User: How can a binder grip a site where small alanines lie among charged side chains and a few larger nonpolar ones? The target is a Deinococcus protein annotated as purine or other phosphorylase family 1, possibly just one domain of it.

Target: MTTDQELNARRDLVAYLAAAHPTLSDMRAIWTAAGGHVSDMPDVGDSPISRWWTVLTRVEAGRLHPERFAQAIHDAHPGDPTAALDTLGWCAR

Starting minibinder: SEKKEVKEFFAEARKLPIKEAEKLIREKFELIKEIQVGEDRVYKVFKHKETGYVALVRIDKKSDKIMALMISKDEEKVIKFAEKAAEAMRELEQ

In silico complex, binder last:
């Protein structure tokens, strides 16, 4: 168990997502690509940071498949958050 | 491709302690920007000497590891992204 490493990777991933995909439209695209139903998408939170933090919580809770989530992020570019995803155990190809 | 080559370089570099990783990075890349994010976290933007690819690298002193967060040929885009990501991280760490 590496709780500090997981928290650090989660923060890296949220910072990446908030910077790369700051809008609700961007989040909806990734959410649905990951297999999420639009009616279940978290749409609360005043900032991209809080919204993405909530999305990651939903992945941890099993509301999205981690592998599909990681693949959706990879497909949406523009960066490469693979290391953060790997640390969380959310591997895609 | 040249981008895949740069991505594989960072996949290996992130396995190393910061000191060794940055030494290897500096051999092949030029530092073009540094942004302090917090006491133990720095973002550095490096440009690959041979390919011109630009990488945003997060350096975390707590874990003693580096991580490439973005790789692109668009230098201005990477710098702007680095500034946005640094702002987001500062909010997360307060």
């Amino acid at each position: 168990m590496t709780t500090d490493q997981e928290l650090n990777a989660r923060r890296d991933l949220v910072a990446y997502l908030a910077a790369a995909h700051p809008t609700l439209s961007d989040m909806r695209a990734i959410w649905t690509a990951a297999g999420g139903h639009v009616s279940d998408m978290p749409d609360v939170g005043d900032s991209p940071i809080s919204r993405w933090w909530t999305v990651l919580t939903r992945v941890e809770a099993g509301r999205l498949h981690p592998e599909r989530f990681a693949q959706a992020i990879h497909d949406a570019h523009p960066g490469d958050p693979t290391a953060a995803l790997d640390t969380l155990g959310w591997c895609a190809r | 491709s040249e981008k895949k080559e740069v991505k594989e370089f960072f996949a290996e570099a992130r396995k190393l302690p910061i000191k060794e990783a940055e030494k290897l990075i500096r051999e092949k890349f030029e530092l073009i920007k540094e942004i302090q994010v917090g006491e133990d976290r720095v973002y550095k933007v490096f440009k690959h000497k041979e390919t011109g690819y630009v990488a945003l690298v997060r350096i975390d002193k707590k874990s003693d590891k580096i991580m490439a967060l973005m790789i692109s040929k668009d230098e201005e885009k990477v710098i702007k992204f680095a500034e946005k990501a640094a702002e987001a991280m500062r909010e997360l760490e307060q």

Reply: It has to cover nonpolar surface while giving nearby charges partners or access to water. Here the binder's third helix lies against target A15, A19 and I49, while its strands reach target D12 and D80. All structures and binding changes here are computed, not measured in a lab.

User: Is A85V a good or bad idea for binding?

Reply: A good idea: predicted affinity rises sharply. In the third helix, A85 only grazes target A15 and A19. Valine settles against A19, as does binder K84. Its extra methyl groups probably fill space over the small alanine. A85V enters the running best, on which each trial builds.

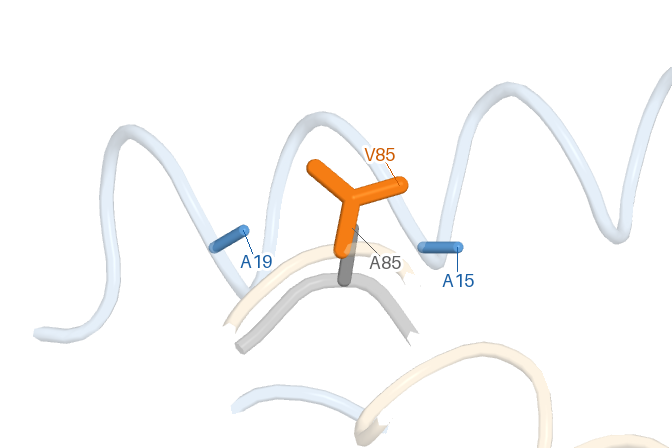
A85V beside target A15 and A19, with the old side chain gray, the new one orange and target residues blue. Throughout, dashed lines are the polar contacts of just the one model drawn; the text goes by what most predictions agree on, which may be fewer bonds.

User: Where does R58W stand relative to the running best?

Reply: Behind it in predicted binding, so arginine stays. On the third strand, tryptophan still touches target D12 but cannot form arginine's salt bridge, and binder A88 loses target I49. Either loss could contribute.

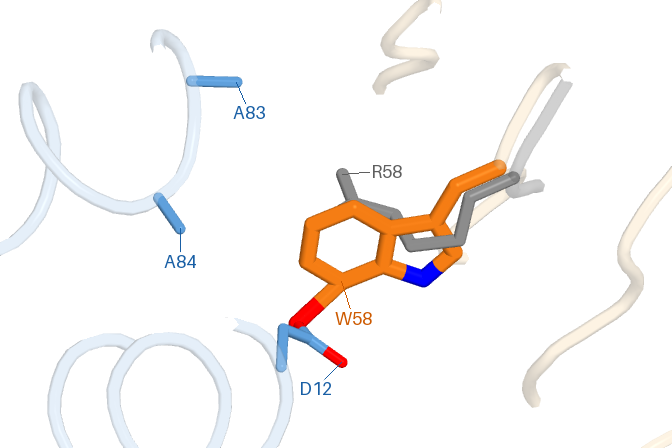
R58W with target D12, A83 and A84.

User: Do R41F, Y43P and F81M together strengthen, weaken or preserve binding?

Reply: They weaken it greatly, by this estimate, and are dropped. Beforehand, second-strand R41 hydrogen-bonds to target N8 and pairs with D12, which binder Y43 brushes. Third-helix F81 covers target Y16, A19 and A20. The variant cannot be placed reliably; lost charge or a proline-disrupted strand may be responsible.

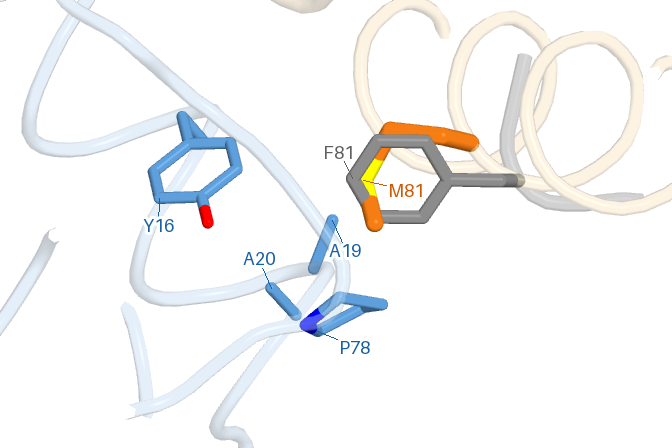
F81M with target Y16, A19, A20 and P78.

User: R58W, M67H and E93L: good idea or bad?

Reply: Good: predicted affinity rises, and all three carry forward. W58 trades its salt bridge for packing against target D12 and A84. Fourth-strand H67 keeps target A83 but gives up methionine's contacts with D80 and T82. Near the binder's end, L93 reaches target R11, where glutamate had no stable partner, and binder L69 gains target Y16. Since R58W alone hurts, its companions apparently matter, though their shares are unknown.

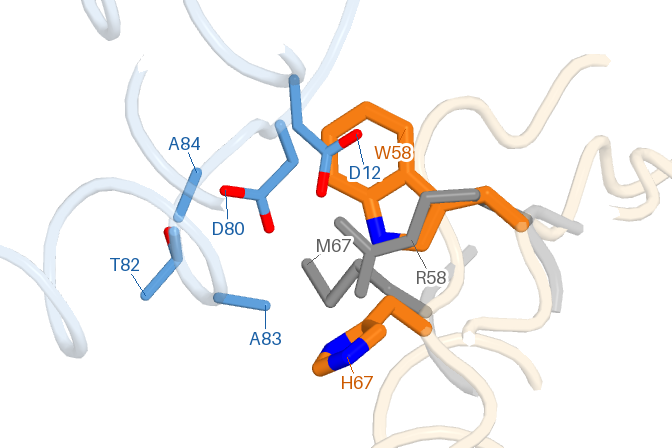
R58W and M67H with target D12, D80, T82, A83 and A84.

User: How does L92V compare with the running best?

Reply: Level in predicted binding, so it is not adopted. Shortening this third-helix side chain keeps target R11, A15 and I49 but releases V14 and W53, while binder A88 loses I49. That longer reach seems dispensable.

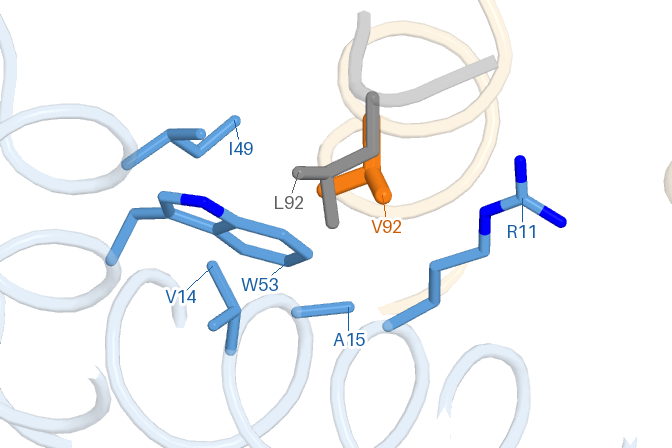
L92V with target R11, V14, A15, I49 and W53.

User: What is your estimate for R41E, W58M and F81A?

Reply: Much weaker predicted binding, so none is kept. No dependable bound arrangement emerges. Glutamate would put a negative charge beside target D12, methionine replaces the ring against D12 and A84, and alanine would leave the Y16 patch largely uncovered.

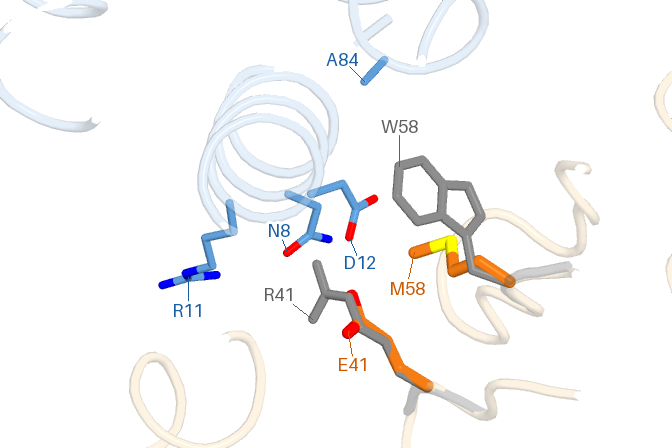
R41E and W58M, overlaid on the earlier design's pose, with target N8, R11, D12 and A84.

User: Are R14S, K19E and L92V a good idea?

Reply: Yes, modelled affinity rises, and all three join the running best. In the first helix, serine gives up arginine's contact with target A83 and salt bridge to D86. Second-helix position 19 has no lasting target contact either way, and V92 behaves as before. These contacts do not explain the gain.

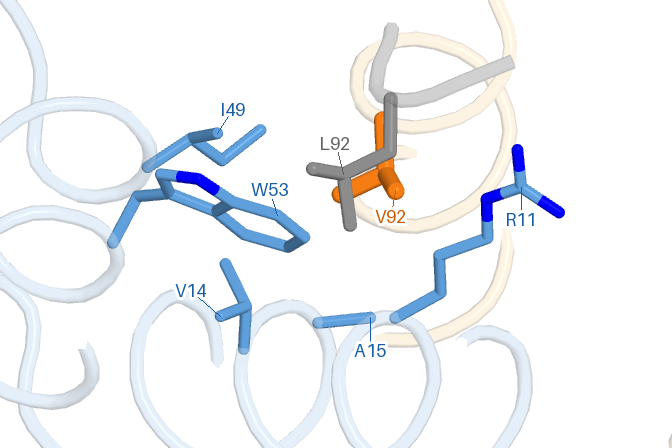
L92V beside target R11, V14, A15, I49 and W53.

User: Where does a variant with R41E, K84L and A88I stand?

Reply: Far behind in predicted binding, and it is discarded. Its placement is uncertain. Charge reversal at binder 41 may again repel target D12. In the third helix, K84 only skims target A19, while A88 sits against target A15, where isoleucine may be too bulky.

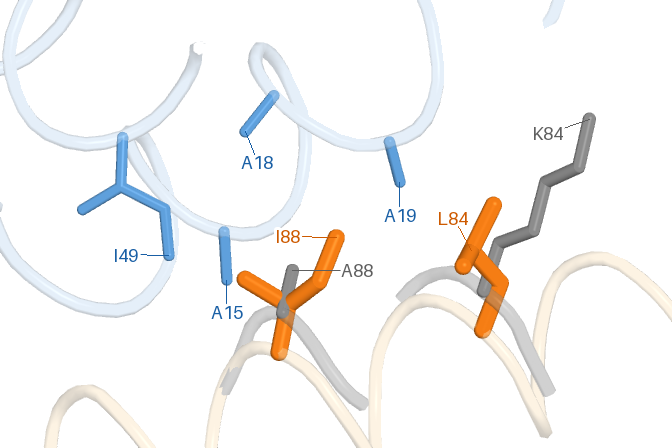
A88I and K84L with target A15, A18, A19 and I49.

User: Would Y43K, F81Y and V85Y strengthen, weaken or preserve binding?

Reply: Weaken it greatly, by this estimate, so the running best stands. There is no trustworthy complex to inspect. Tyrosine may overfill valine's space against target A15 and A19, and a hydroxyl at binder 81 may suit its nonpolar patch poorly. The effect of lysine near target D12 cannot be separated out.

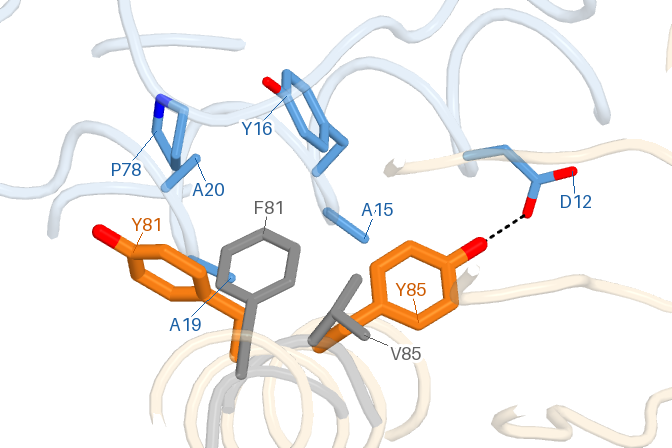
F81Y and V85Y with target A15, Y16, A19 and A20.

User: L69R: good idea or bad?

Reply: Bad: predicted binding drops steeply, and leucine stays. On the fourth strand, L69 rests against target Y16 and P81 and forms a backbone-to-backbone hydrogen bond with D80. Arginine makes only glancing contacts and loses that bond. Binder W58 also loses target P81 and A84, and binder R41 its bond to target N8's backbone. Despite nearby aspartates, this spot appears to need nonpolar packing.

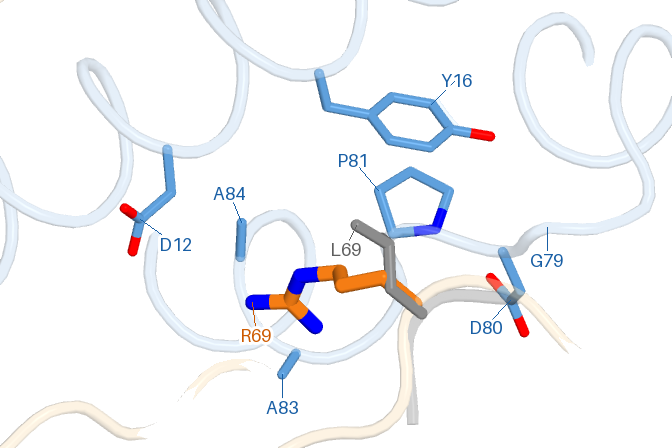
L69R with target D12, Y16, D80 and P81.

User: Where do R41N, F81H and V92R leave the design?

Reply: Far behind the running best in the predictions, so they are set aside. The binding geometry is unresolved. Asparagine cannot keep the salt bridge to target D12, histidine brings polarity to the Y16 patch, and arginine at binder 92 might repel target R11.

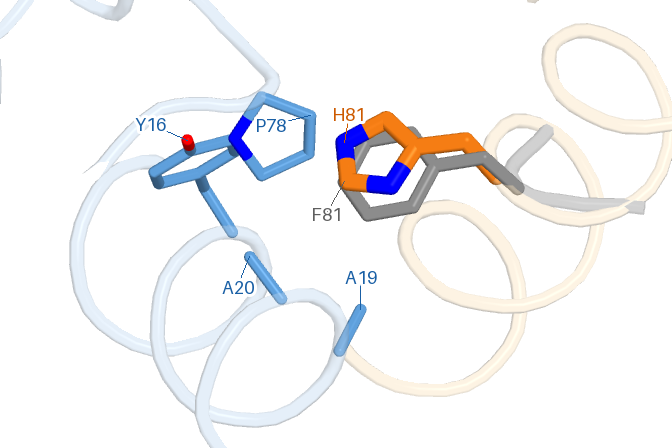
F81H, overlaid on the earlier design's pose, with target Y16, A19, A20 and P78.

User: What is your estimate for F81D alone?

Reply: It greatly weakens predicted binding, so phenylalanine stays. No convincing docked position remains, but this trial isolates binder 81. Replacing the ring over target Y16, A19 and A20 probably removes hydrophobic packing and introduces a charge that is costly to bury.

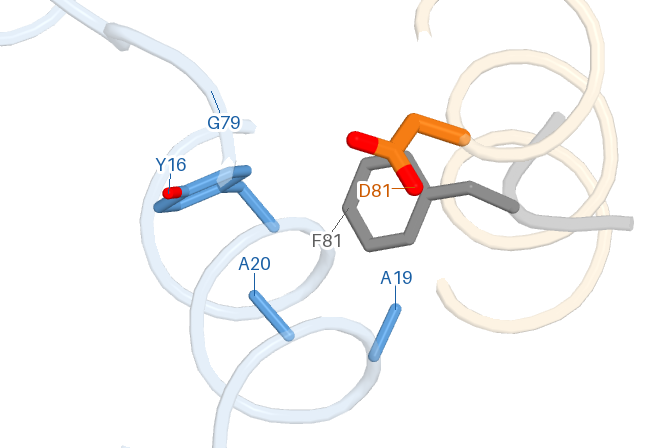
F81D with target Y16, A19, A20 and G79.

User: Is combining F81I, E91Q and L93M a good idea?

Reply: No, predicted binding drops, and none is retained. I81 merely brushes target A19 and P78, Q91 keeps glutamate's contact with target I49, and M93 loses a faint touch on target R11. Binder M70, K77 and K84 gain contacts, but R41 loses its hydrogen bonds to target N8, and W58 loses target P81. Branched isoleucine may substitute poorly for a flat ring.

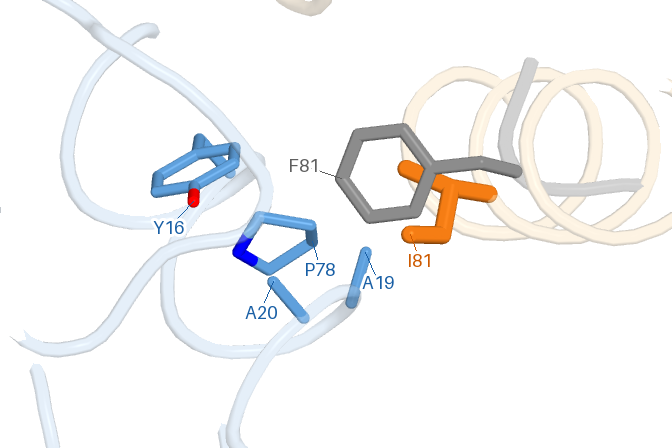
F81I with target Y16, A19, A20 and P78.

User: How do K62A, H67Y and L93F compare with the running best?

Reply: Far behind in computed binding, so they are not kept. Alanine removes a binder loop's light contact with target N8, Y67 still meets target A83, and F93 engages target R11 more than leucine does. Binder R41 loses its bond to target N8's backbone, but these modest shifts hardly explain so large a drop.

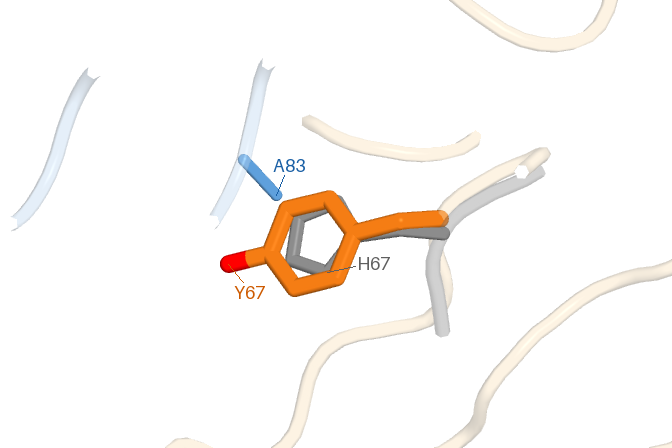
H67Y with target A83.

User: Do R41A, F81L and K84E strengthen, weaken or preserve binding?

Reply: They weaken it greatly, by this estimate, and are rejected. The complex is too uncertain to read. Alanine cannot supply arginine's bonds to target N8 and D12, and leucine probably covers less of the Y16 patch. K84E also reverses a charge near target A19.

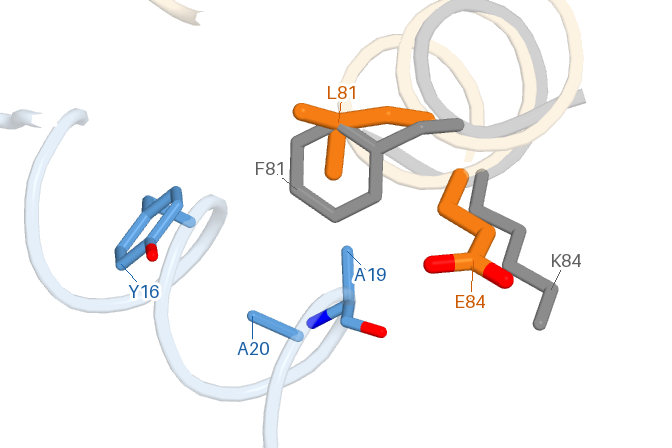
F81L and K84E, overlaid on the earlier design's pose, with target Y16, A19 and A20.

User: Is L69M a good or bad idea?

Reply: Bad: expected binding drops, so leucine remains. Methionine preserves packing with target Y16 and P81 and the backbone bond to D80. Binder K84 gains packing and a hydrogen bond with target A19, but binder W58 loses target P81 and A84. Leucine's shape may help seat that tryptophan.

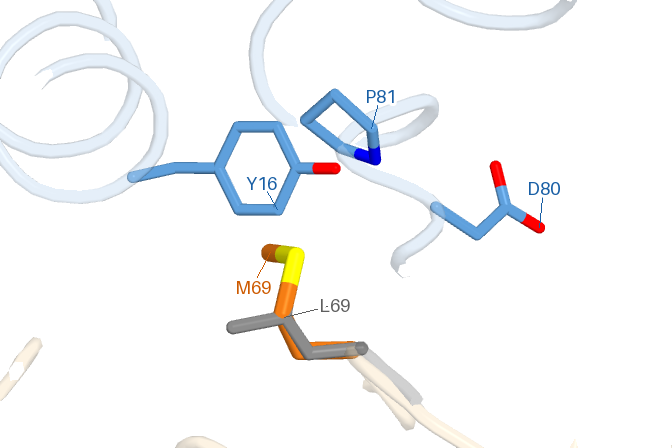
L69M with target Y16, D80 and P81.

User: Which design is best overall?

Reply: The one carrying R14S, K19E, R58W, M67H, A85V, L92V and E93L. Its predicted binding is far better than the start's, and its interface is modelled with confidence.

Final design: SEKKEVKEFFAEASKLPIEEAEKLIREKFELIKEIQVGEDRVYKVFKHKETGYVALVWIDKKSDKIHALMISKDEEKVIKFAEKVAEAMREVLQ

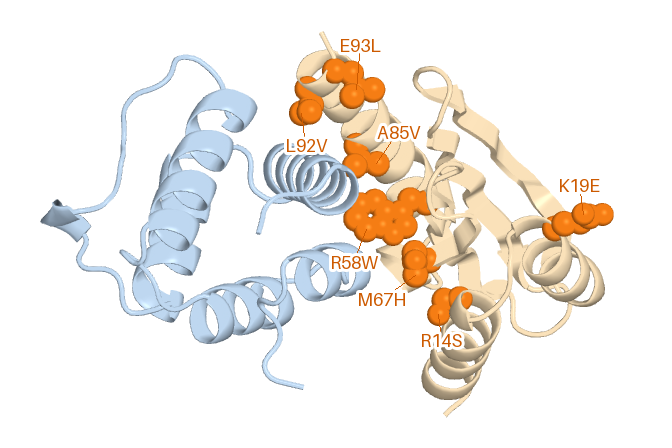
The whole final complex, with the target pale blue, the binder pale orange and side chains that differ from the start as orange spheres.

User: What does this target want from a binder?

Reply: The predictions favor closely fitted nonpolar side chains. Single edits support phenylalanine at binder 81 over target Y16, A19 and A20, valine at 85 over target A15 and A19, and leucine at 69 against target Y16 and P81, with its backbone bonded to D80. Binder A88, M89, E91 and V92 extend the helical contact across target R11, A15 and I49.

They also appear to favor arginine at binder 41 for target N8 and D12, although it is never edited alone. Binder W58 and H67 are supported only in combination with L93.

They argue against arginine or methionine at binder 69 and aspartate at 81. Less certainly, because the edits come in groups, avoid other replacements for F81, losing the positive charge at 41, and bulky side chains at 85 or 88.